Client: The target is antibiotic biosynthesis monooxygenase from Aquisalinus: MSFAVLYQWKVDPDRIADFRLAWRELTKGFIEECGGMGSRLHHTKDGWWAAYARWPDEESRDKARLSEAYVDASTVMKEVVLERRPEITMIITDDLLTQTHHGVE

The starting minibinder is: GLEELRNIDAAARRVMADLEKLPVSQWDLGDVGAAFRKVGVKLTKSQVRRAKKVLLKSKGLTDEETKRAMRRFVRRALREAREAAERAAQ

The two are predicted to dock like this:
């Protein structure tokens, strides 16, 4: 079964672009180097930011948390965060999400 | 910066207070890096490696033991940063 994590951040409203850039760099690195299976970043109605991330297993995610190669991007991303909720770890039991492709409707 | 480092104990308390907003089991290297940045310190690569060792060892430790190990790391890293800033000011 696939493993997933939900992250939630409250971000400095003057630094959203910095946050999103760092999040993209970090997430690309996780996909390319750490076995990450992708993530979506969301802005919520209550003004928070949330990311749903997929991993093949918890071990792969735990190794990625300690990657020295991406500490700079992770540091920049979290430096502009005002608050965090504890992450939620999950097992994917059923997956009925459709793909999101530009030009495919 | 240098001014935040005049009182190592106060800076260490701020770093630890920021980290402790999260459960110890959820700390990662970016959390550590960001907590130091909030007191004006960028960790060196060697310091990042030492922080990683603390987080790896935490799998076999209680939360209090992990906090104590992290506090020791934090105080040492802040002293190193202060010493570097003092050398640069000479």
């Amino acid at each position: 079964m696939s493993f997933a994590v939900l992250y939630q951040w409250k971000v400095d409203p003057d630094r959203i672009a910095d946050f999103r850039l760092a999040w993209r760099e970090l997430t690309k690195g996780f996909i390319e180097e750490c076995g990450g299976m992708g993530s979506r970043l969301h802005h919520t109605k209550d003004g928070w930011w949330a990311a749903y991330a997929r991993w093949p297993d918890e071990e792969s995610r735990d190794k990625a948390r300690l990657s020295e190669a991406y500490v700079d991007a992770s540091t920049v991303m979290k430096e502009v965060v005002l608050e965090r909720r504890p992450e939620i770890t999950m097992i994917i039991t059923d997956d009925l999400l459709t793909q999101t492709h530009h030009g495919v409707e | 910066g240098l001014e935040e480092l005049r009182n190592i104990d106060a800076a260490a308390r701020r770093v630890m207070a920021d980290l402790e907003k999260l459960p110890v089991s959820q700390w990662d290297l970016g959390d550590v890096g960001a907590a130091f940045r909030k007191v004006g310190v960028k960790l060196t690569k060697s310091q990042v490696r030492r922080a990683k060792k603390v987080l790896l060892k935490s799998k076999g430790l209680t939360d209090e033991e992990t906090k104590r190990a992290m506090r020791r790391f934090v105080r040492r890293a802040l002293r190193e940063a202060r010493e570097a800033a003092e050398r640069a000011a000479q």

Consultant: Every structure and outcome here comes from computer prediction, with nothing measured in a lab.

Client: Tell me what the binder mutation Lys52Glu does to predicted affinity for the target.

Consultant: Lowers it sharply. Lys52, in the binder's fourth helix, forms a salt bridge with Glu68 in a target loop. With glutamate there, no reliable complex emerges, probably because an attraction becomes a repulsion. The starting sequence remains the working design.

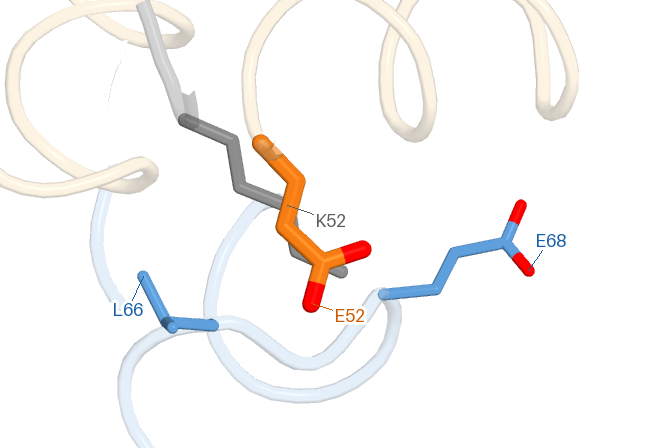
Lys52Glu near target Leu66 and Glu68, with the old side chain gray, the new one orange and target residues blue. Throughout, dashed lines are the polar contacts of just the one model drawn; the text follows the consensus of the predictions, so the two can differ.

Client: Hypothetically, would Asp31Ala make this binder worse at binding the target or better?

Consultant: Much worse, by prediction. Asp31, in the binder's third helix, makes salt bridges with target Lys78 and Arg84. Alanine has no charge to offer them, which may be why the binder's placement becomes uncertain. We keep aspartate.

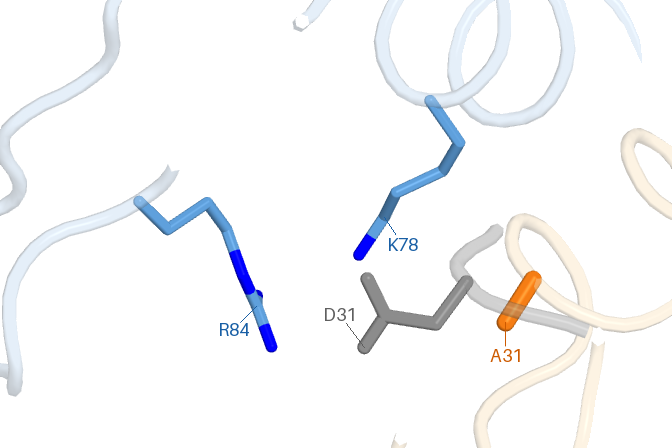
Asp31Ala with target Lys78 and Arg84.

Client: Does Gly30Thr sacrifice binding strength?

Consultant: Yes, predicted strength is sacrificed. Binder Gly30 only grazes the target helix at Val71, Ser74, Thr75 and Lys78. The threonine variant has no dependable placement, so I can only infer that glycine's lack of a side chain lets the helices approach closely. Glycine stays.

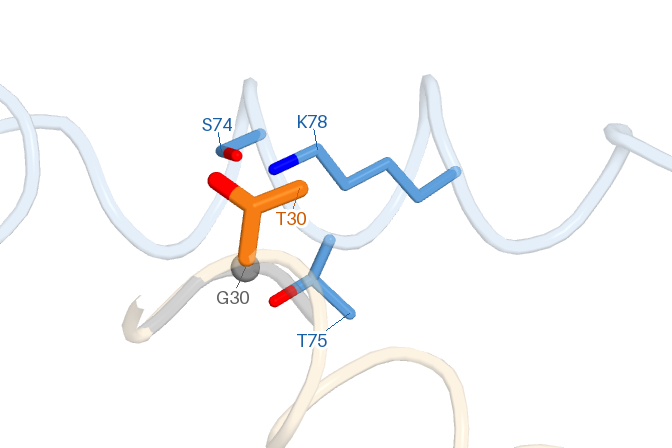
Gly30Thr laid onto the earlier design's pose, beside target Ser74, Thr75 and Lys78.

Client: Characterise the effect of Gly30Glu with Leu56Val on binding to the target.

Consultant: Very unfavourable: modelled binding suffers badly, and no convincing complex forms. Glutamate may crowd the space at binder position 30, while the shorter valine may lose Leu56's hydrophobic contact with target Leu66. I cannot divide the blame, and both are dropped.

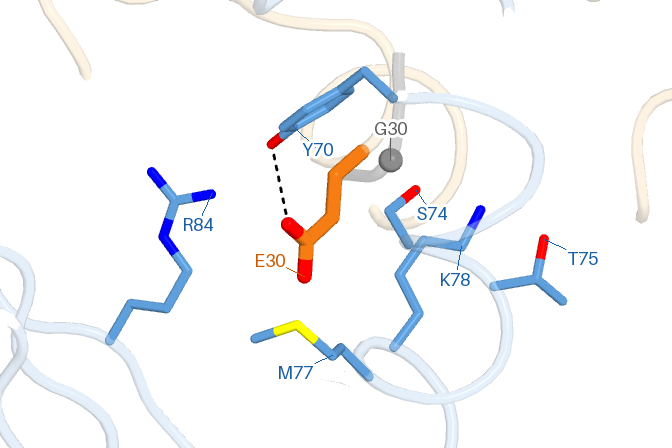
Gly30Glu amid target Ser74, Thr75, Met77 and Lys78.

Client: Could you give me your best estimate of whether Asp28Tyr with Leu56Phe strengthens, weakens or preserves binding?

Consultant: Preserves it, by this estimate. In a binder loop, Asp28 rests against target Arg65 and pairs with Lys78. Tyrosine gives up that salt bridge but hydrogen-bonds to target Tyr7 and Glu87 and lies against Ala64 and Arg65. Phe56 still meets target Leu66. Elsewhere, binder Leu29 reaches target Val71, and binder Lys59 pairs with target Asp62. Gains and losses may cancel, and the working design stands.

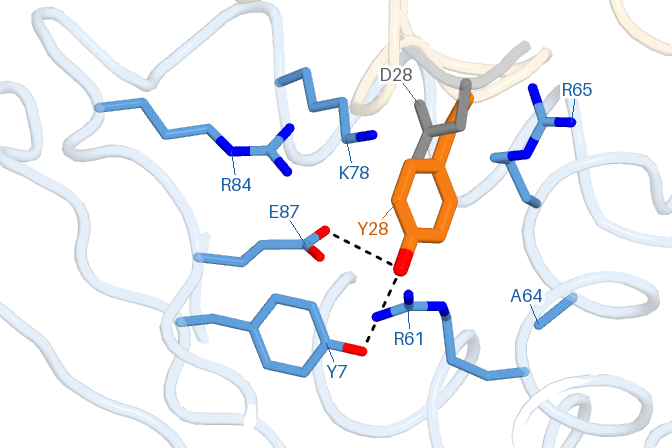
Asp28Tyr with target Tyr7, Ala64, Arg65, Lys78 and Glu87.

Client: Evaluate Arg49Met: better binder, worse binder, or equivalent?

Consultant: Equivalent, as computed. Arg49, in the binder's fourth helix, only brushes target Glu68, so its charge probably contributes little. Methionine settles against Glu68 as binder Lys52 loses its packing there, and binder Leu29 picks up target Val71. With no net gain, we keep arginine.

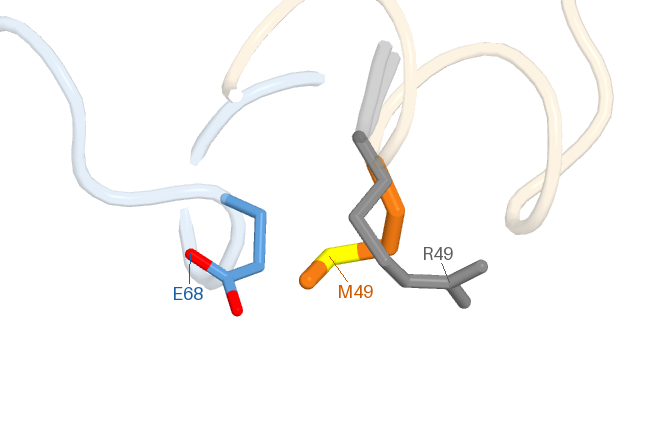
Arg49Met beside target Glu68.

Client: Tell me what Gln26Glu does to affinity.

Consultant: Raises it, in the prediction. Binder Gln26, in a loop, hydrogen-bonds through its backbone to target Arg65, donates or accepts a hydrogen bond at Glu87's backbone, and lies against Pro86 and Glu87. Glutamate keeps the hydrogen bonds, loses the Pro86 contact and brings a like charge near Glu87. Those contacts don't explain the gain, though nearby target arginines might favour an acid. Glu26 enters the working design.

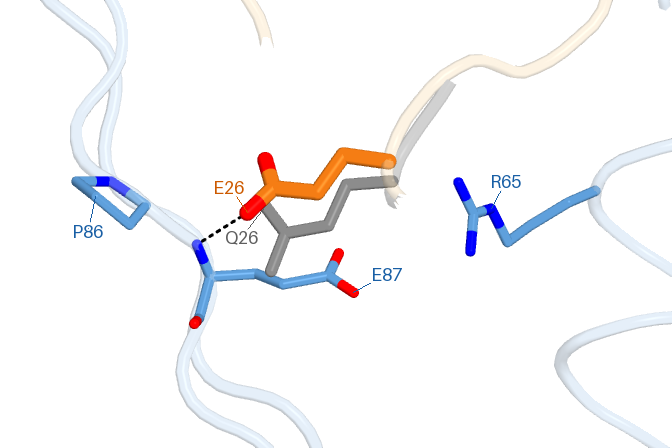
Gln26Glu with target Arg65, Pro86 and Glu87.

Client: Would Gly30His together with Gly33Thr make this binder worse or better?

Consultant: Far worse, by prediction. Both binder glycines face the target helix, with Gly33 skimming Thr75. The variant finds no trustworthy placement, plausibly because added bulk holds the helices apart. That fits the earlier mutations at position 30, but says little about position 33 alone. Both glycines stay.

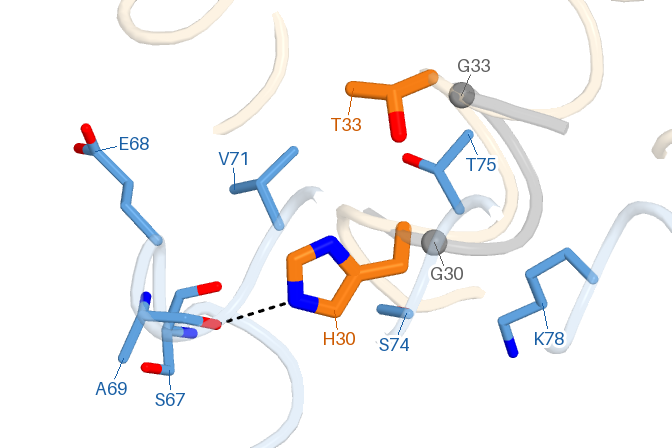
Gly30His and Gly33Thr facing target Val71, Ser74, Thr75 and Lys78.

Client: Does Lys21Arg sacrifice binding strength?

Consultant: No, predicted strength is preserved. Lys21, in the binder's second helix, has no lasting contact with the target, and arginine just reaches target Leu82. Exchanging positive side chains at the rim seems to matter little, so the working design is unchanged.

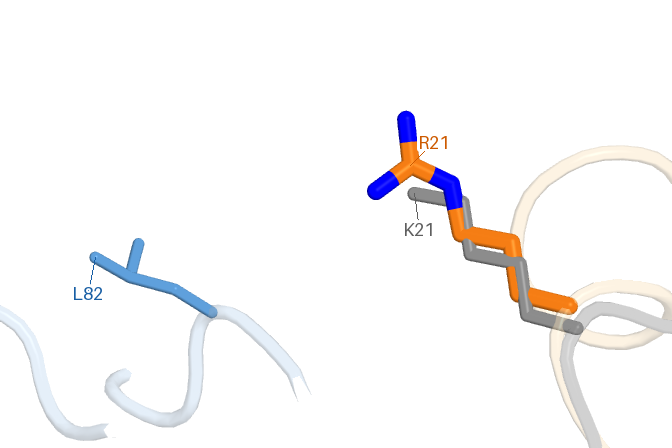
Lys21Arg near target Leu82.

Client: Characterise the effect of Asp31Glu with Ala34Glu.

Consultant: Strongly unfavourable: computed binding suffers, and the complex becomes uncertain. Binder Asp31 pairs with target Lys78 and Arg84, and glutamate keeps the charge but may overreach. Binder Ala34 nestles against target Lys78 and Glu79, where a larger, acidic side chain could be crowded or repelled. Either could be responsible, and neither is kept.

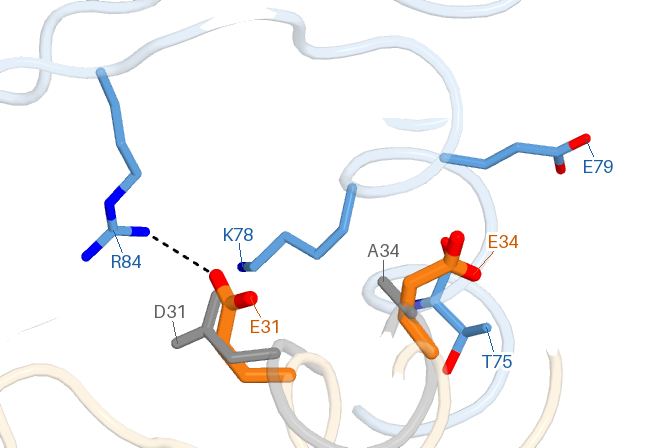
Asp31Glu and Ala34Glu with target Thr75, Lys78, Glu79 and Arg84.

Client: What is your best estimate for Glu26Ala with Leu29Arg: is binding strengthened, weakened or preserved?

Consultant: Greatly weakened, by this estimate, with no reliable placement. Alanine removes the binder side chain that meets target Glu87. Leu29, in the binder's third helix, lies against target Leu66 and Glu68, and although arginine might seem to suit Glu68, it puts a charge into a partly hydrophobic contact. Their effects can't be separated, and we discard both.

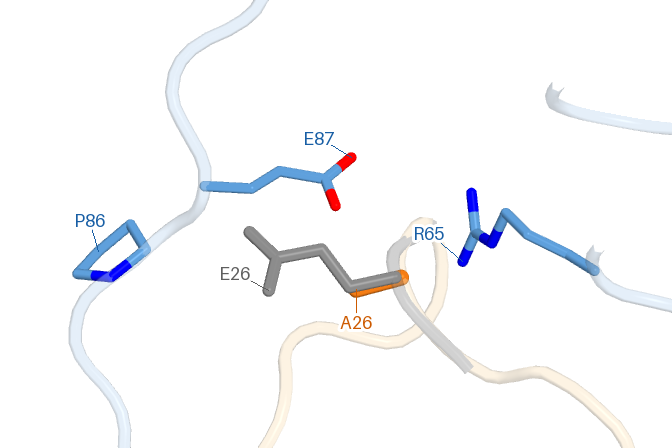
Glu26Ala laid onto the earlier design's pose, near target Arg65, Pro86 and Glu87.

Client: Evaluate Glu26Val with Arg37Asp: better, worse or equivalent?

Consultant: A much worse binder, as modelled. Val26 loses the hydrogen bonds to target Arg65 and Glu87, retaining only a faint touch on Arg65. In the binder's third helix, Arg37 grazes target Thr75 and Glu79, whereas aspartate presses a like charge against Glu79. Binder Asp31 and Lys52 also lose packing on target Lys78 and Leu66, respectively. A new salt bridge from binder Lys42 to target Asp72 apparently cannot compensate, so the working design stands.

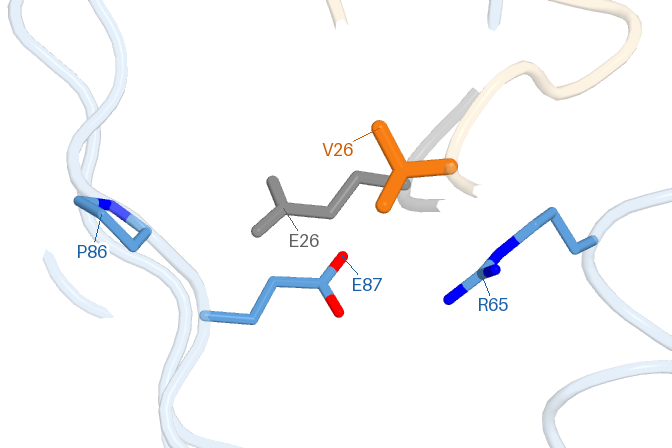
Glu26Val with target Arg65, Pro86 and Glu87.

Client: Tell me what Asp31Tyr does to affinity.

Consultant: Lowers it, according to the prediction. Tyrosine makes only glancing contact with target Lys78, and the salt bridges to Lys78 and Arg84 vanish. Taken with alanine's result, this suggests the site needs a negative charge, which bulk cannot replace. Asp31 stays.

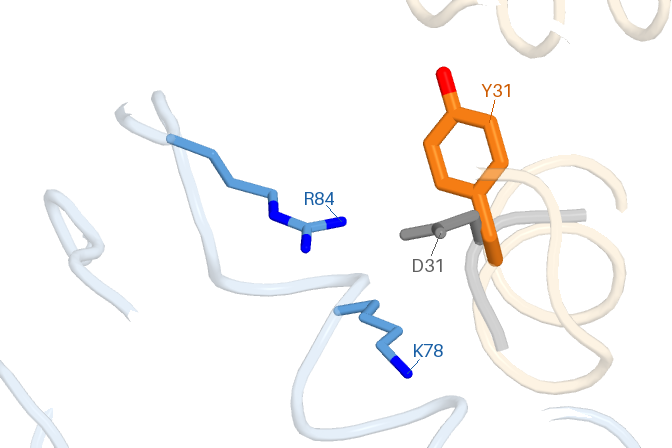
Asp31Tyr beside target Lys78 and Arg84.

Client: Hypothetically, would Leu22Ala with Asp28Asn make binding worse or better?

Consultant: Worse, as computed. In the binder loop, Ala22 still meets target Arg84, but with less surface than leucine offers. Asn28 stays against target Arg65 and loses the Lys78 salt bridge, without the replacement contacts tyrosine makes. Binder Glu26's backbone bond to Arg65 and Asp31's packing on Lys78 also go. The loop may be loosening through either mutation, and neither is adopted.

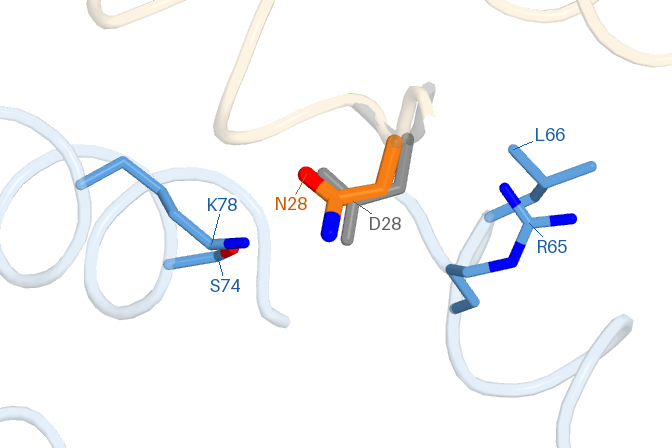
Asp28Asn among target Arg65, Leu66, Ser74 and Lys78.

Client: Does Leu29Val with Val48Ile sacrifice binding strength?

Consultant: Yes, a great deal of predicted strength. Binder Leu29 lies against target Leu66 and Glu68, but valine meets Val71 instead. Val48, in the binder's fourth helix, touches target Glu68 and Val71, while isoleucine keeps only Val71. Binder Arg49 moves against Glu68, seemingly without making up the loss. Both mutations remain hydrophobic, so I infer that shape matters around this target loop. We keep the originals.

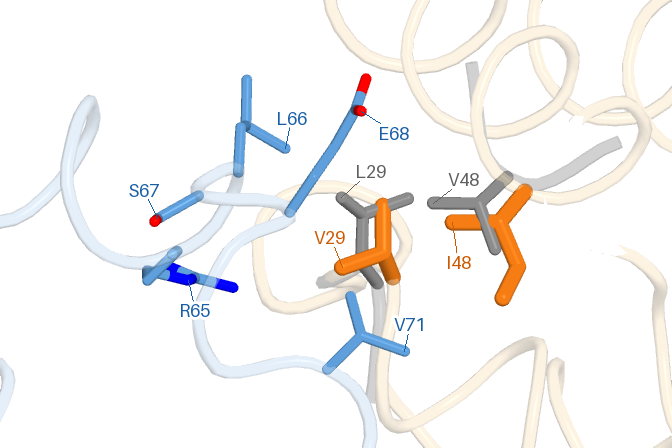
Leu29Val and Val48Ile around target Leu66, Glu68 and Val71.

Client: Characterise the effect of Arg49Tyr.

Consultant: Neutral: predicted binding is essentially unaltered. Tyrosine lies against target Glu68, which arginine only brushes, while binder Asp31 loses its packing on target Lys78. As with methionine, closer contact here brings no benefit, suggesting a tolerant position. The working design is unchanged.

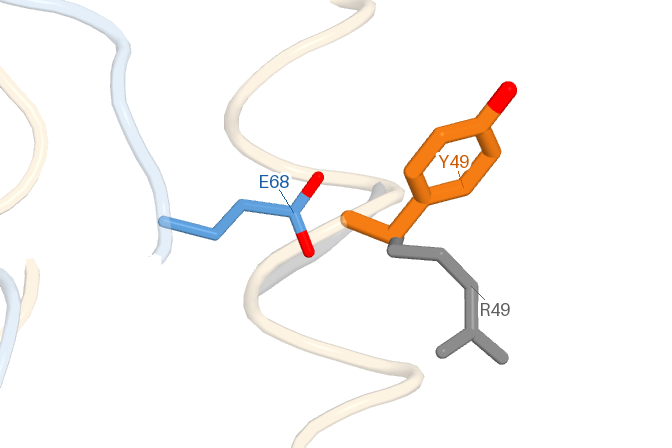
Arg49Tyr beside target Glu68.

Client: Could you estimate whether Arg76Thr strengthens, weakens or preserves binding?

Consultant: Preserves it, by this estimate. Position 76 is in the binder's fifth helix, and neither side chain makes lasting contact with the target, which probably explains the indifference. We keep arginine.

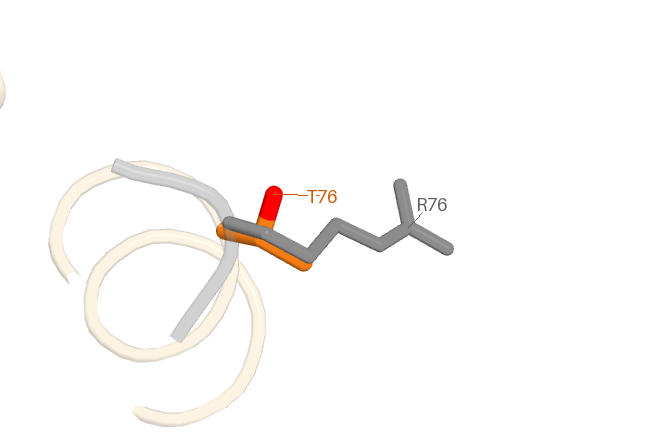
Arg76Thr, with no target residue close enough to be drawn.

Client: Evaluate Leu22Tyr with Ala69Arg: better binder, worse binder, or equivalent?

Consultant: A better binder, by prediction. Tyr22 lies against target Arg84 as leucine does, and an aromatic ring can suit arginine's flat, charged end. Binder Glu26 gains a salt bridge to Arg84, while Asp31 loses packing on target Lys78 but keeps its salt bridges. Position 69, in the binder's fifth helix, has no steady target contact before or after. Tyrosine is the more obvious explanation, but neither mutation is isolated. Both join the working design.

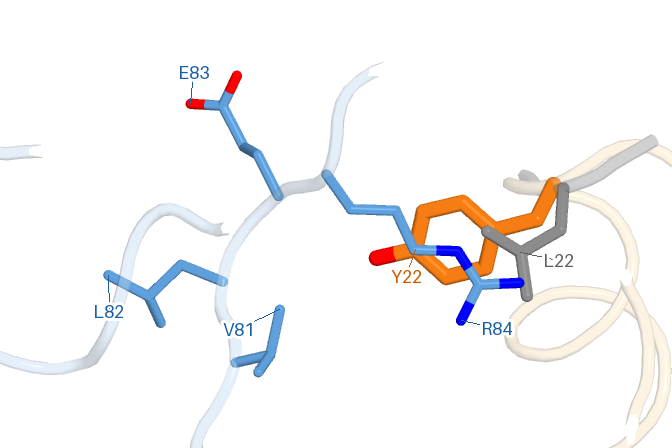
Leu22Tyr beside target Val81, Leu82, Glu83 and Arg84.

Client: Tell me what Lys21Phe does to affinity.

Consultant: Lowers it, as modelled. In the working design, binder Lys21 lightly touches target Leu82, while phenylalanine makes no lasting contact. So small a loss hardly explains the drop, though arginine's earlier neutrality hints that this position prefers a flexible, charged side chain. Lysine stays.

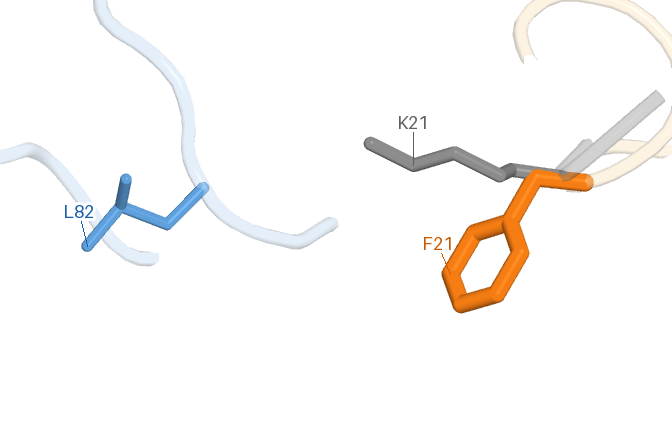
Lys21Phe near target Leu82.

Client: Which design comes out best overall?

Consultant: The one carrying Leu22Tyr, Gln26Glu and Ala69Arg. It is predicted to bind far better than the start, with a confidently modelled interface. Its sequence is: GLEELRNIDAAARRVMADLEKYPVSEWDLGDVGAAFRKVGVKLTKSQVRRAKKVLLKSKGLTDEETKRRMRRFVRRALREAREAAERAAQ

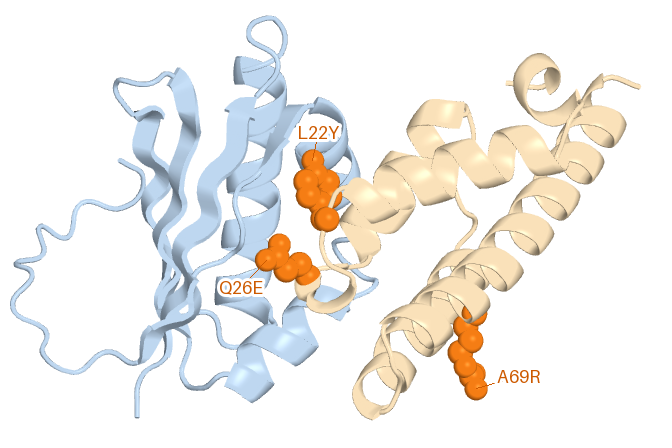
The whole final complex, with the target pale blue, the binder pale orange and the side chains that differ from the start as orange spheres.

Client: What does this target want from a binder?

Consultant: The predictions favour matched charges around a closely fitted hydrophobic patch. The clearest needs are aspartate at binder position 31 for target Lys78 and Arg84, and a positive side chain, here Lys52, for target Glu68. Glu26 is favoured over glutamine, and in the final model it pairs with target Arg84, which Tyr22 also covers. The backbones of binder Glu26 and Trp27 hydrogen-bond to target Arg65, while Asp28 pairs with Lys78.

Binder Leu29, Val48, Leu55 and Leu56 supply the hydrophobic fit around target Leu66, Glu68 and Val71. Facing the target helix, the predictions favour glycine at binder position 30 and, less certainly, small residues at 33 and 34. Binder positions 49 and 76 look tolerant, and Tyr28 with Phe56 is an equivalent alternative.

Avoid reversing the charge at binder position 52, removing it at 31, adding bulk at 30 or placing phenylalanine at 21. On the weaker evidence of paired mutations, also avoid acids facing target Glu79, small nonpolar residues at binder position 26, and reshaping Leu29 and Val48.